Side-chain edits to a nanobody against an NTF2 fold immunity protein

A surface that mixes greasy side chains, charged groups and bare backbone poses a chemical problem: a binder must cover the nonpolar parts while replacing the hydrogen bonds that the polar parts made with water. One such site lies on an NTF2 fold immunity protein from Bacteroidota, where a glycine-rich loop adjoins a helical stretch and a strand. All structures and binding effects described here, however reasonable they look, were computed rather than measured.

Target, possibly one domain of the protein: MSKKETLVNPNPEIDGYISNAETAIKIAEAVWLPIYGEGIYNKKPFKAELKDSIWVVEGTVSPDKLGGAPYLRIQKKDGKILEVTHFQ

Starting nanobody: QVQLQESGGGLVQPGGSLRLSCIASGRIDDSYVLGWFRQVPGKERTFVSGIFWRNSLTYYVNSVKGRFTISRDRAKNTVYLQMNSLKPEDTAVYYCAARNLDTDVQYWGQGTQVTVSS

The predicted pose of the binder on its target:
Amino acid sequence: MSKKETLVNPNPEIDGYISNAETAIKIAEAVWLPIYGEGIYNKKPFKAELKDSIWVVEGTVSPDKLGGAPYLRIQKKDGKILEVTHFQ
Amino acid sequence: QVQLQESGGGLVQPGGSLRLSCIASGRIDDSYVLGWFRQVPGKERTFVSGIFWRNSLTYYVNSVKGRFTISRDRAKNTVYLQMNSLKPEDTAVYYCAARNLDTDVQYWGQGTQVTVSS
Repeated sequence: MSKKETLVNPNPEIDGYISNAETAIKIAEAVWLPIYGEGIYNKKPFKAELKDSIWVVEGTVSPDKLGGAPYLRIQKKDGKILEVTHFQ
Repeated sequence: QVQLQESGGGLVQPGGSLRLSCIASGRIDDSYVLGWFRQVPGKERTFVSGIFWRNSLTYYVNSVKGRFTISRDRAKNTVYLQMNSLKPEDTAVYYCAARNLDTDVQYWGQGTQVTVSS
């Protein structure tokens, strides 16, 4: 993604509908926001790691602050939500 | 401005129970998370449990899951920590905290001592 807009997914049948970390993070935010409220944005940066075709998306824990960090597991292929939780 | 007052600490034998209370003075609305931290002398204060004021969603550090239960009474502006099956490693000063998720300000109580010893 070196030259322009980074959210191009031309082959979703091959690469899955959630083809990159930025997309996974945007989906996670949309899922988390109605559950946990806008306070999730105090848990940035958000990061996504791909493991076994599953995106693991999580926020950053601040150990001295309440609210923990949000967490989501979602399938790369079709966006099936496997787990939504909050950790500290 | 929010002020927090803890109570309910004390000395208990291993396997015993205590219930901590924390009364908030000031307005607690749906932007808040309330909860508990604990501190052993010479170590950093560490998270124990929290509850979102908006929807009563609770979360815990792994070492207390199944033994501690956080709850709240919205009408009394009070959060509780029911501590069951207490172990010596639970000995600490327990601090109530309240965080406004909109402003990012976090308030602290004065602490209450919990001692689990034979």

Numbering runs sequentially along each chain and follows no antibody scheme. Every edit was in the binder, and each step was made on, and compared with, the running best.

Step 1. Y59L/L101A far outperformed the starting design in silico and became the running best. In CDR2, Y59 had hydrogen-bonded to the backbone of target G67 and G68; leucine gave up those bonds and packed against target G67, H86 and F87, whose rings may suit a nonpolar neighbor. In CDR3, A101 kept its backbone hydrogen bond to target N42, and binder D104 gained contacts with target N42 and K65. Neither edit can take the credit alone.

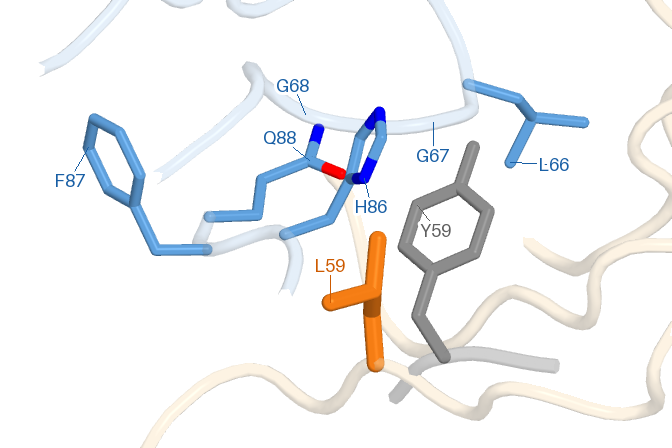
Y59L beside target G67, G68, H86 and F87, with the old side chain gray, the new one orange and target residues blue. In every panel, a dashed line is a polar contact in that particular model; the text counts only contacts that most of the models share.

Step 2. A97S/D102L, both in CDR3, ranked far worse and was dropped. A97 had rested against target L66, and the backbone of D102 had bonded to target N42. The variant could not be placed reliably, so its contacts are unknown. A hydroxyl beside a leucine is one possible liability.

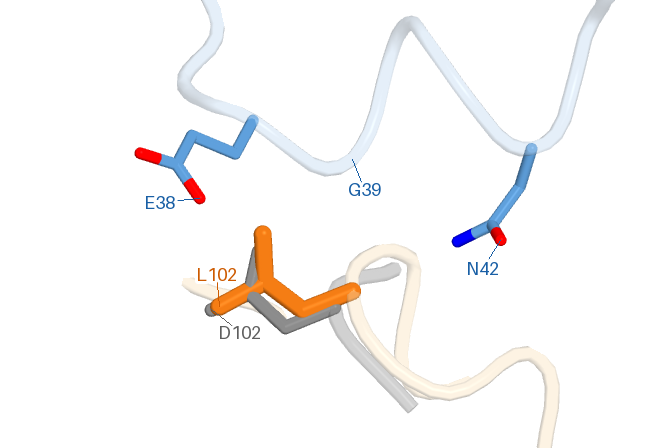
D102L near target E38, G39 and N42, with the variant laid onto the earlier design's pose.

Step 3. G35A/R54K/L59V scored far below the running best. G35 in CDR1 had only grazed target L66, and R54 in CDR2 had skimmed target I35 and Y36, whereas L59 had packed on target G67, H86 and F87. No trustworthy binding geometry emerged, leaving the cause unresolved.

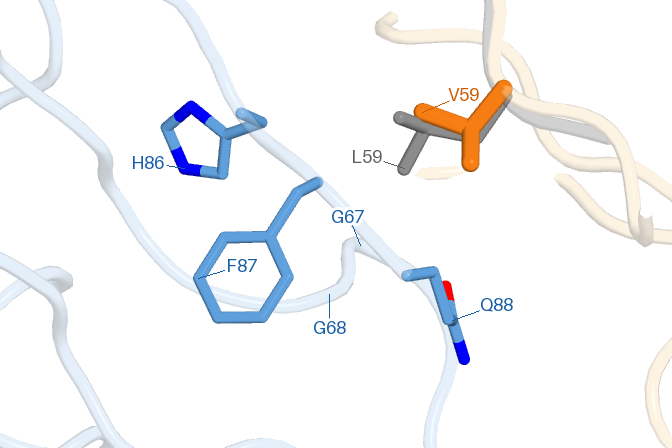
L59V near target G67, H86 and F87, with the variant superposed on the earlier pose.

Step 4. V105T was predicted to improve binding and was carried forward. Threonine resembles valine in shape but replaces a methyl with a hydroxyl. Neither made a lasting target contact from this CDR3 position, so the contacts do not explain the gain.

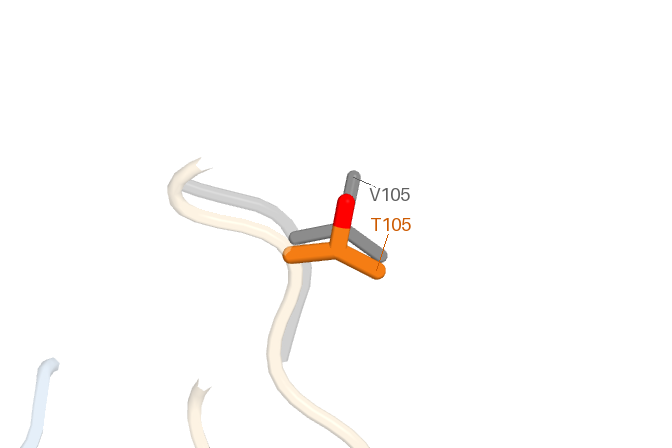
V105T, with no target residue close enough to be drawn.

Step 5. L34I/D102N underperformed in silico. Position 34 in CDR1 stayed at the fringe of target L66. In CDR3, D102 had only brushed the target helix in the running best, while asparagine bonded to the backbone of target G39 and, through its own backbone, to target N42. These added bonds do not account for the decline; the lost charge or the branching of isoleucine might.

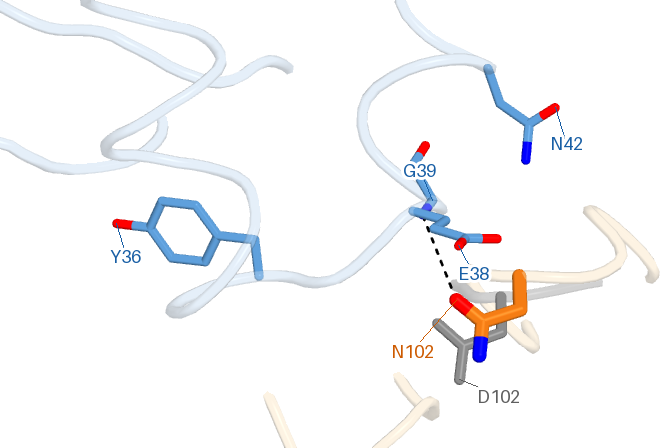
D102N beside target Y36, E38, G39 and N42.

Step 6. With A101G, the modelled interaction got much weaker, and alanine stayed. The backbone bond from this CDR3 position to target N42 survived, but CDR2 contacts shifted: binder F52, R54 and N55 gained contacts with target I35 or Y36, while binder L57 and L59 lost packing around target H86, F87 and Q88. In this background, removing the methyl may have changed how the nanobody sat.

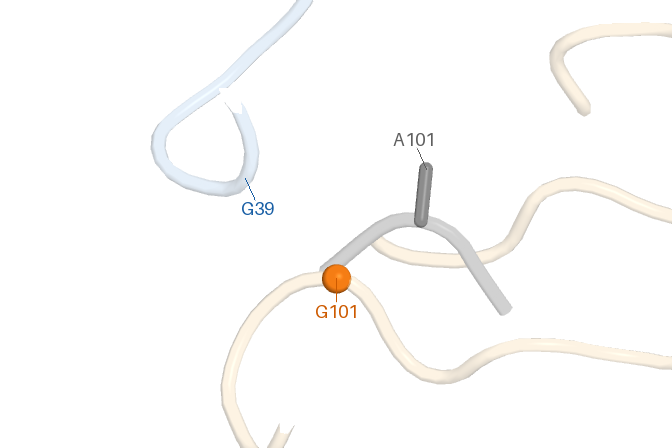
A101G next to target G39.

Step 7. S56G/R99K/A101L was predicted to impair binding severely. S56 in CDR2 had made no consistent contact. In CDR3, R99 had packed on target K65 and L66 and bonded to the L66 backbone, and A101 had bonded to target N42. Lysine keeps arginine's charge but offers fewer hydrogen-bond donors, though without a dependable pose no single edit could be blamed.

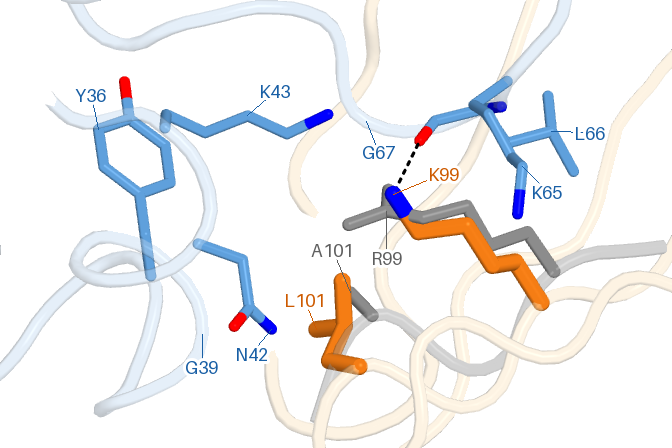
R99K and A101L near target N42, K43, K65 and L66.

Step 8. L59Y/R99N/A101E ranked far worse than the running best. In CDR2, tyrosine recovered its bonds to the target G67 and G68 backbone but lacked leucine's packing on target F87 and Q88. In CDR3, N99 removed a positive charge near target K43 yet hardly reached target K65 and L66, while E101 formed a salt bridge with K43. Better charge pairing apparently could not offset the other changes.

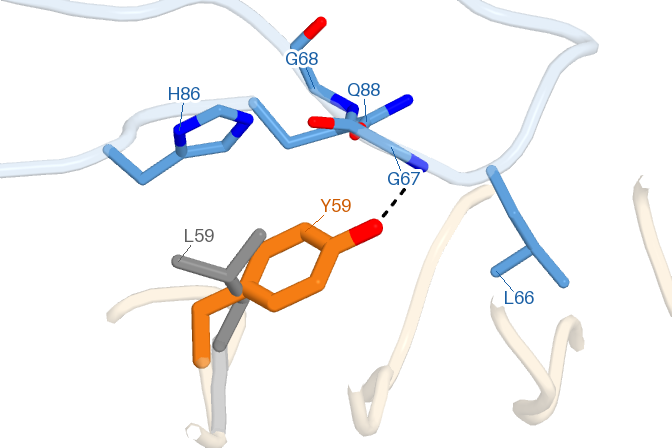
L59Y beside target G67, G68, H86 and Q88, with the old binder laid onto the new pose.

Step 9. G50E/R99N/A101G scored above the running best and replaced it. In CDR2, G50 had scarcely met target L66; glutamate reached out to hydrogen-bond with the target G67 backbone and with Q88. N99 packed on target L66 without arginine's like charge near target K43, and G101 kept its bond to target N42. Since A101G alone had fared badly, its effect probably depended on its companions.

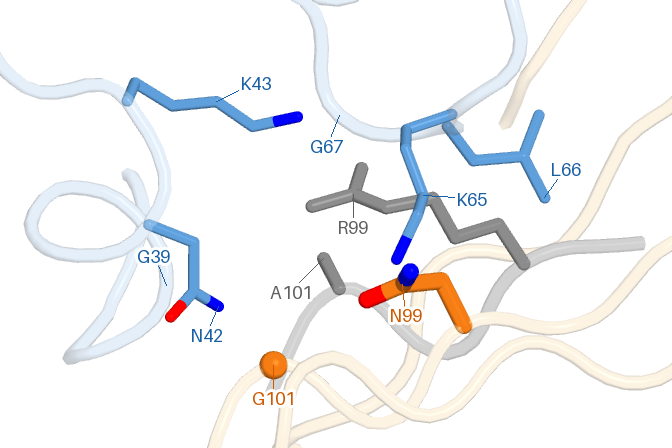
R99N and A101G near target N42, K43, K65 and L66.

Step 10. G35K/T58H underperformed by a wide margin in silico. G35 in CDR1 had lain at the edge of target L66, and T58 in CDR2 at the edge of target H86. The model found no convincing arrangement for the variant. A long, charged lysine may not fit where glycine sat, although histidine also added bulk.

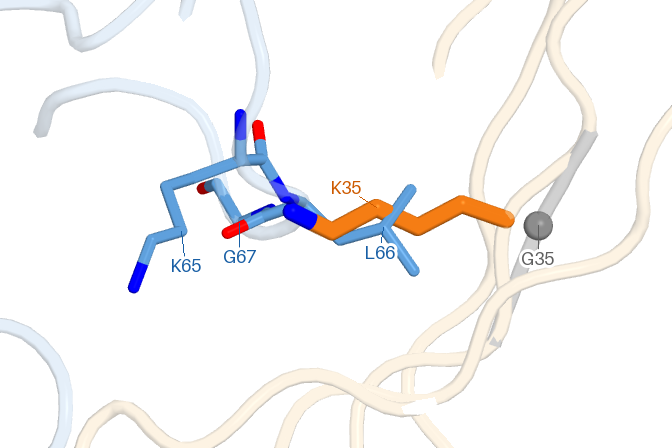
G35K near target K65, L66 and G67, with the variant placed on the earlier design's pose.

Step 11. F52L/G101Y/Q106E made the modelled interaction much weaker. In CDR2, leucine kept the phenylalanine's contact with target Y36 but lost target G67 and H86. In CDR3, Y101 spread across target Y36, G39, I40, K43 and G67, while E106 lost the bond to the target D64 backbone, plausibly because glutamate lacks glutamine's amide donor. Broad new packing did not rescue the combination.

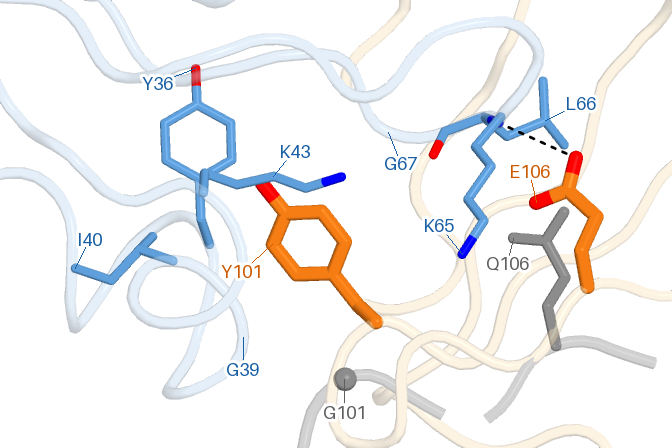
G101Y and Q106E among target Y36, G39, I40, K43, K65 and L66.

Step 12. E50G/S56G, both in CDR2, ranked worse. Removing the glutamate erased its bonds to target G67 and Q88, and binder L59 traded target F87 and Q88 for G67. Position 56 had no regular contact either way, so E50 is the likelier explanation, although it was not changed alone.

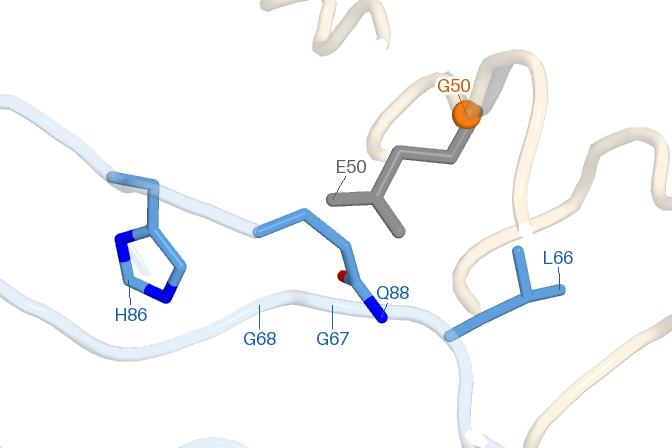
E50G near target L66, G67 and Q88.

Step 13. Q106G was predicted to impair binding. This CDR3 glutamine had bonded to the backbone of target D64 and L66 and packed on target K65; glycine kept none of that. Binder F37 also lost target D64, and binder N99 lost target L66, suggesting that the amide helped hold the loop against its other partners.

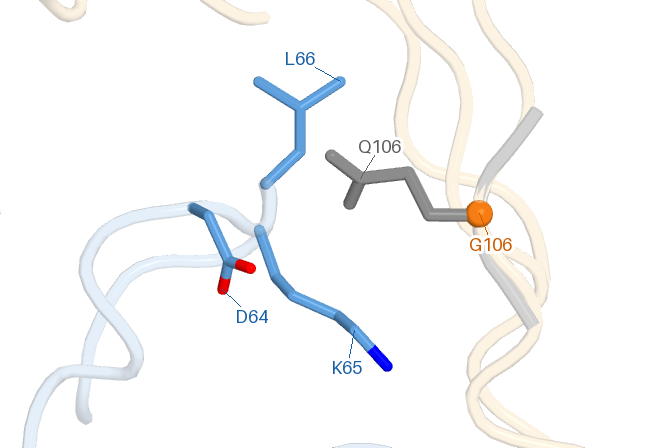
Q106G beside target D64, K65 and L66.

Step 14. E50R scored far below the running best. Arginine still bonded to the target G67 backbone and added packing on target H86, but the bond to target Q88 disappeared. Binder F52 lost target G67, and binder N99 lost target L66. The longer, oppositely charged side chain probably disturbed the fit between CDR2 and the loop.

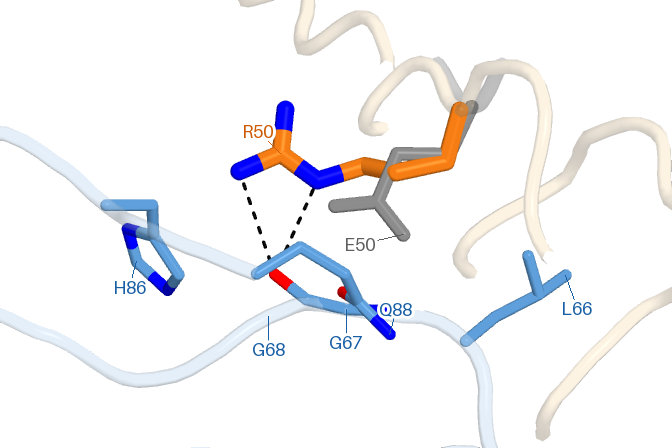
E50R beside target G67, H86 and Q88.

Step 15. With G101K, the design ranked far worse. The CDR3 backbone still bonded to target N42, but the new lysine sat close to target K43, and binder E50 lost its bond to target Q88. Repulsion between the lysines is a reasonable inference, with added bulk possibly contributing.

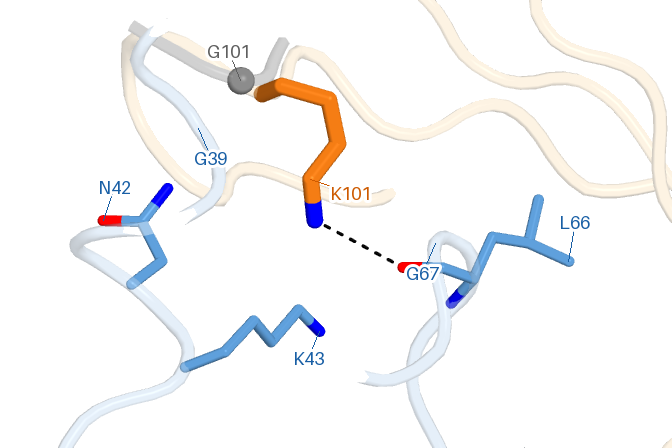
G101K near target G39, N42 and K43.

Step 16. L59T underperformed in silico. In CDR2, threonine packed on and hydrogen-bonded to target H86 but no longer reached target F87 or Q88. The new polar bond seemingly did not repay the loss of leucine's wider nonpolar contact.

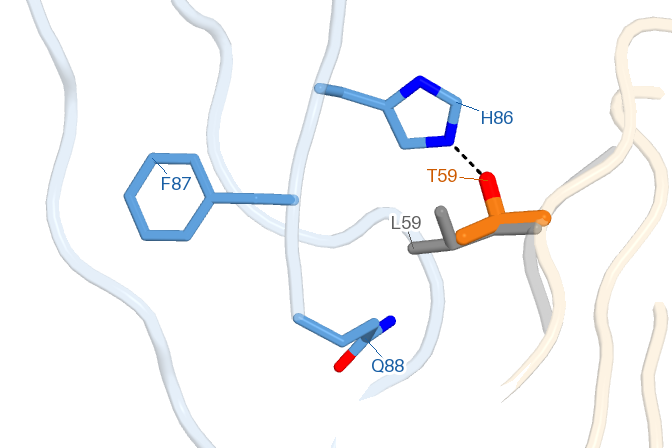
L59T against target H86, F87 and Q88.

Step 17. L57F/T58V/A98M was predicted to impair binding greatly. In CDR2, F57 added target I35 to leucine's contact with target Y36, and position 58 remained peripheral to target H86. Position 98 in CDR3 still only grazed target L66, while framework F47 lost its packing on that leucine. Added bulk may have unsettled the fit, but the edits were not separated.

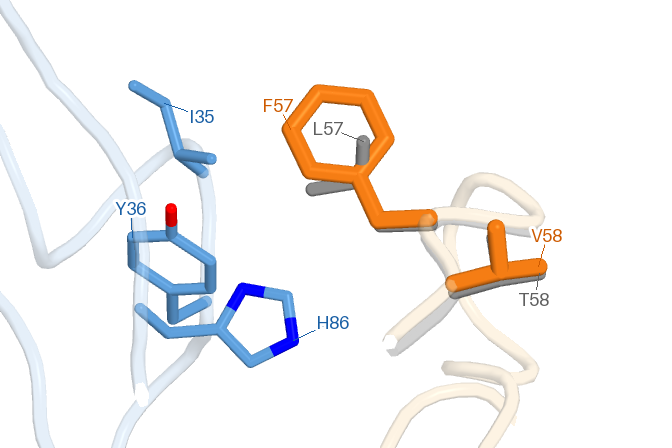
L57F and T58V near target I35, Y36 and H86.

Step 18. G35S/L59V scored far below the running best. It enlarged the CDR1 glycine bordering target L66 and shortened the CDR2 leucine lying on target H86, F87 and Q88. As with every variant that replaced G35, the pose was unreliable, but each of those carried other edits too.

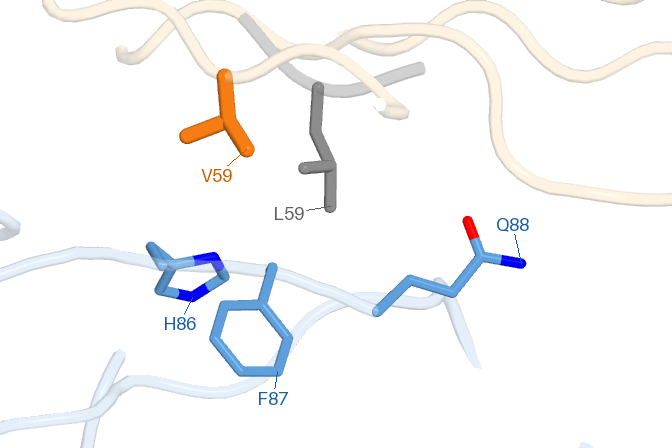
L59V near target H86, F87 and Q88.

Step 19. V33A/N99I/G101L left the modelled interaction much weaker. In CDR1, alanine surrendered valine's packing on target L66 and G67. In CDR3, I99 packed on target K65 as well as L66, and L101 kept the backbone bond to target N42, but binder E50 lost target Q88. The extra nonpolar bulk apparently did not make up for those losses.

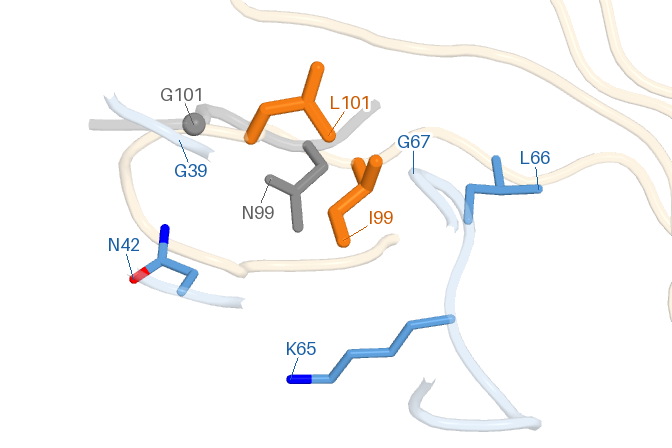
G101L and N99I near target N42, K65, L66 and G67.

The best design overall came from step 9 and carried G50E/Y59L/R99N/L101G/V105T. It ranked far better than the start, and its interface was predicted with confidence.

Final nanobody: QVQLQESGGGLVQPGGSLRLSCIASGRIDDSYVLGWFRQVPGKERTFVSEIFWRNSLTLYVNSVKGRFTISRDRAKNTVYLQMNSLKPEDTAVYYCAANNGDTDTQYWGQGTQVTVSS

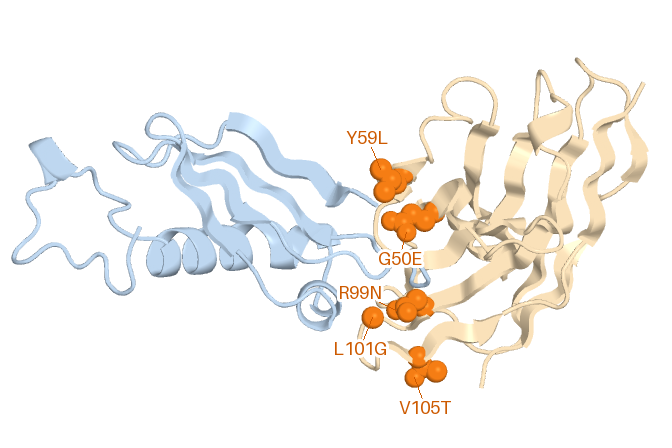
The whole final complex, with the target pale blue, the binder pale orange and side chains that differ from the start as orange spheres.

The predictions favor a binder that surrounds target L66 and satisfies the exposed backbone of its loop. Binder V33, framework F37 and F47, A97 and N99 enclosed that leucine, mostly with nonpolar groups. Around them, the models favor an amide at 106 for the target D64 and L66 backbone and glutamate at 50 for target G67 and Q88, with binder D104 supplying a salt bridge to target K65. Leucine was the preferred residue at 59, lying across target H86, F87 and Q88, while binder F52 and L57 covered target Y36. Position 101 bonded to target N42 through its backbone and did best when small, with glycine favored only alongside E50 and N99. Threonine at 105 was preferred for reasons the contacts did not reveal.

The predictions argue against positive charge at binder positions 50 and 101, shortening L59 or Q106 and, less certainly, replacing G35. Extra hydrogen bonds, salt bridges or packing were not enough on their own: several variants gained them and still ranked worse, often while losing contacts with the target loop or with F87 and Q88.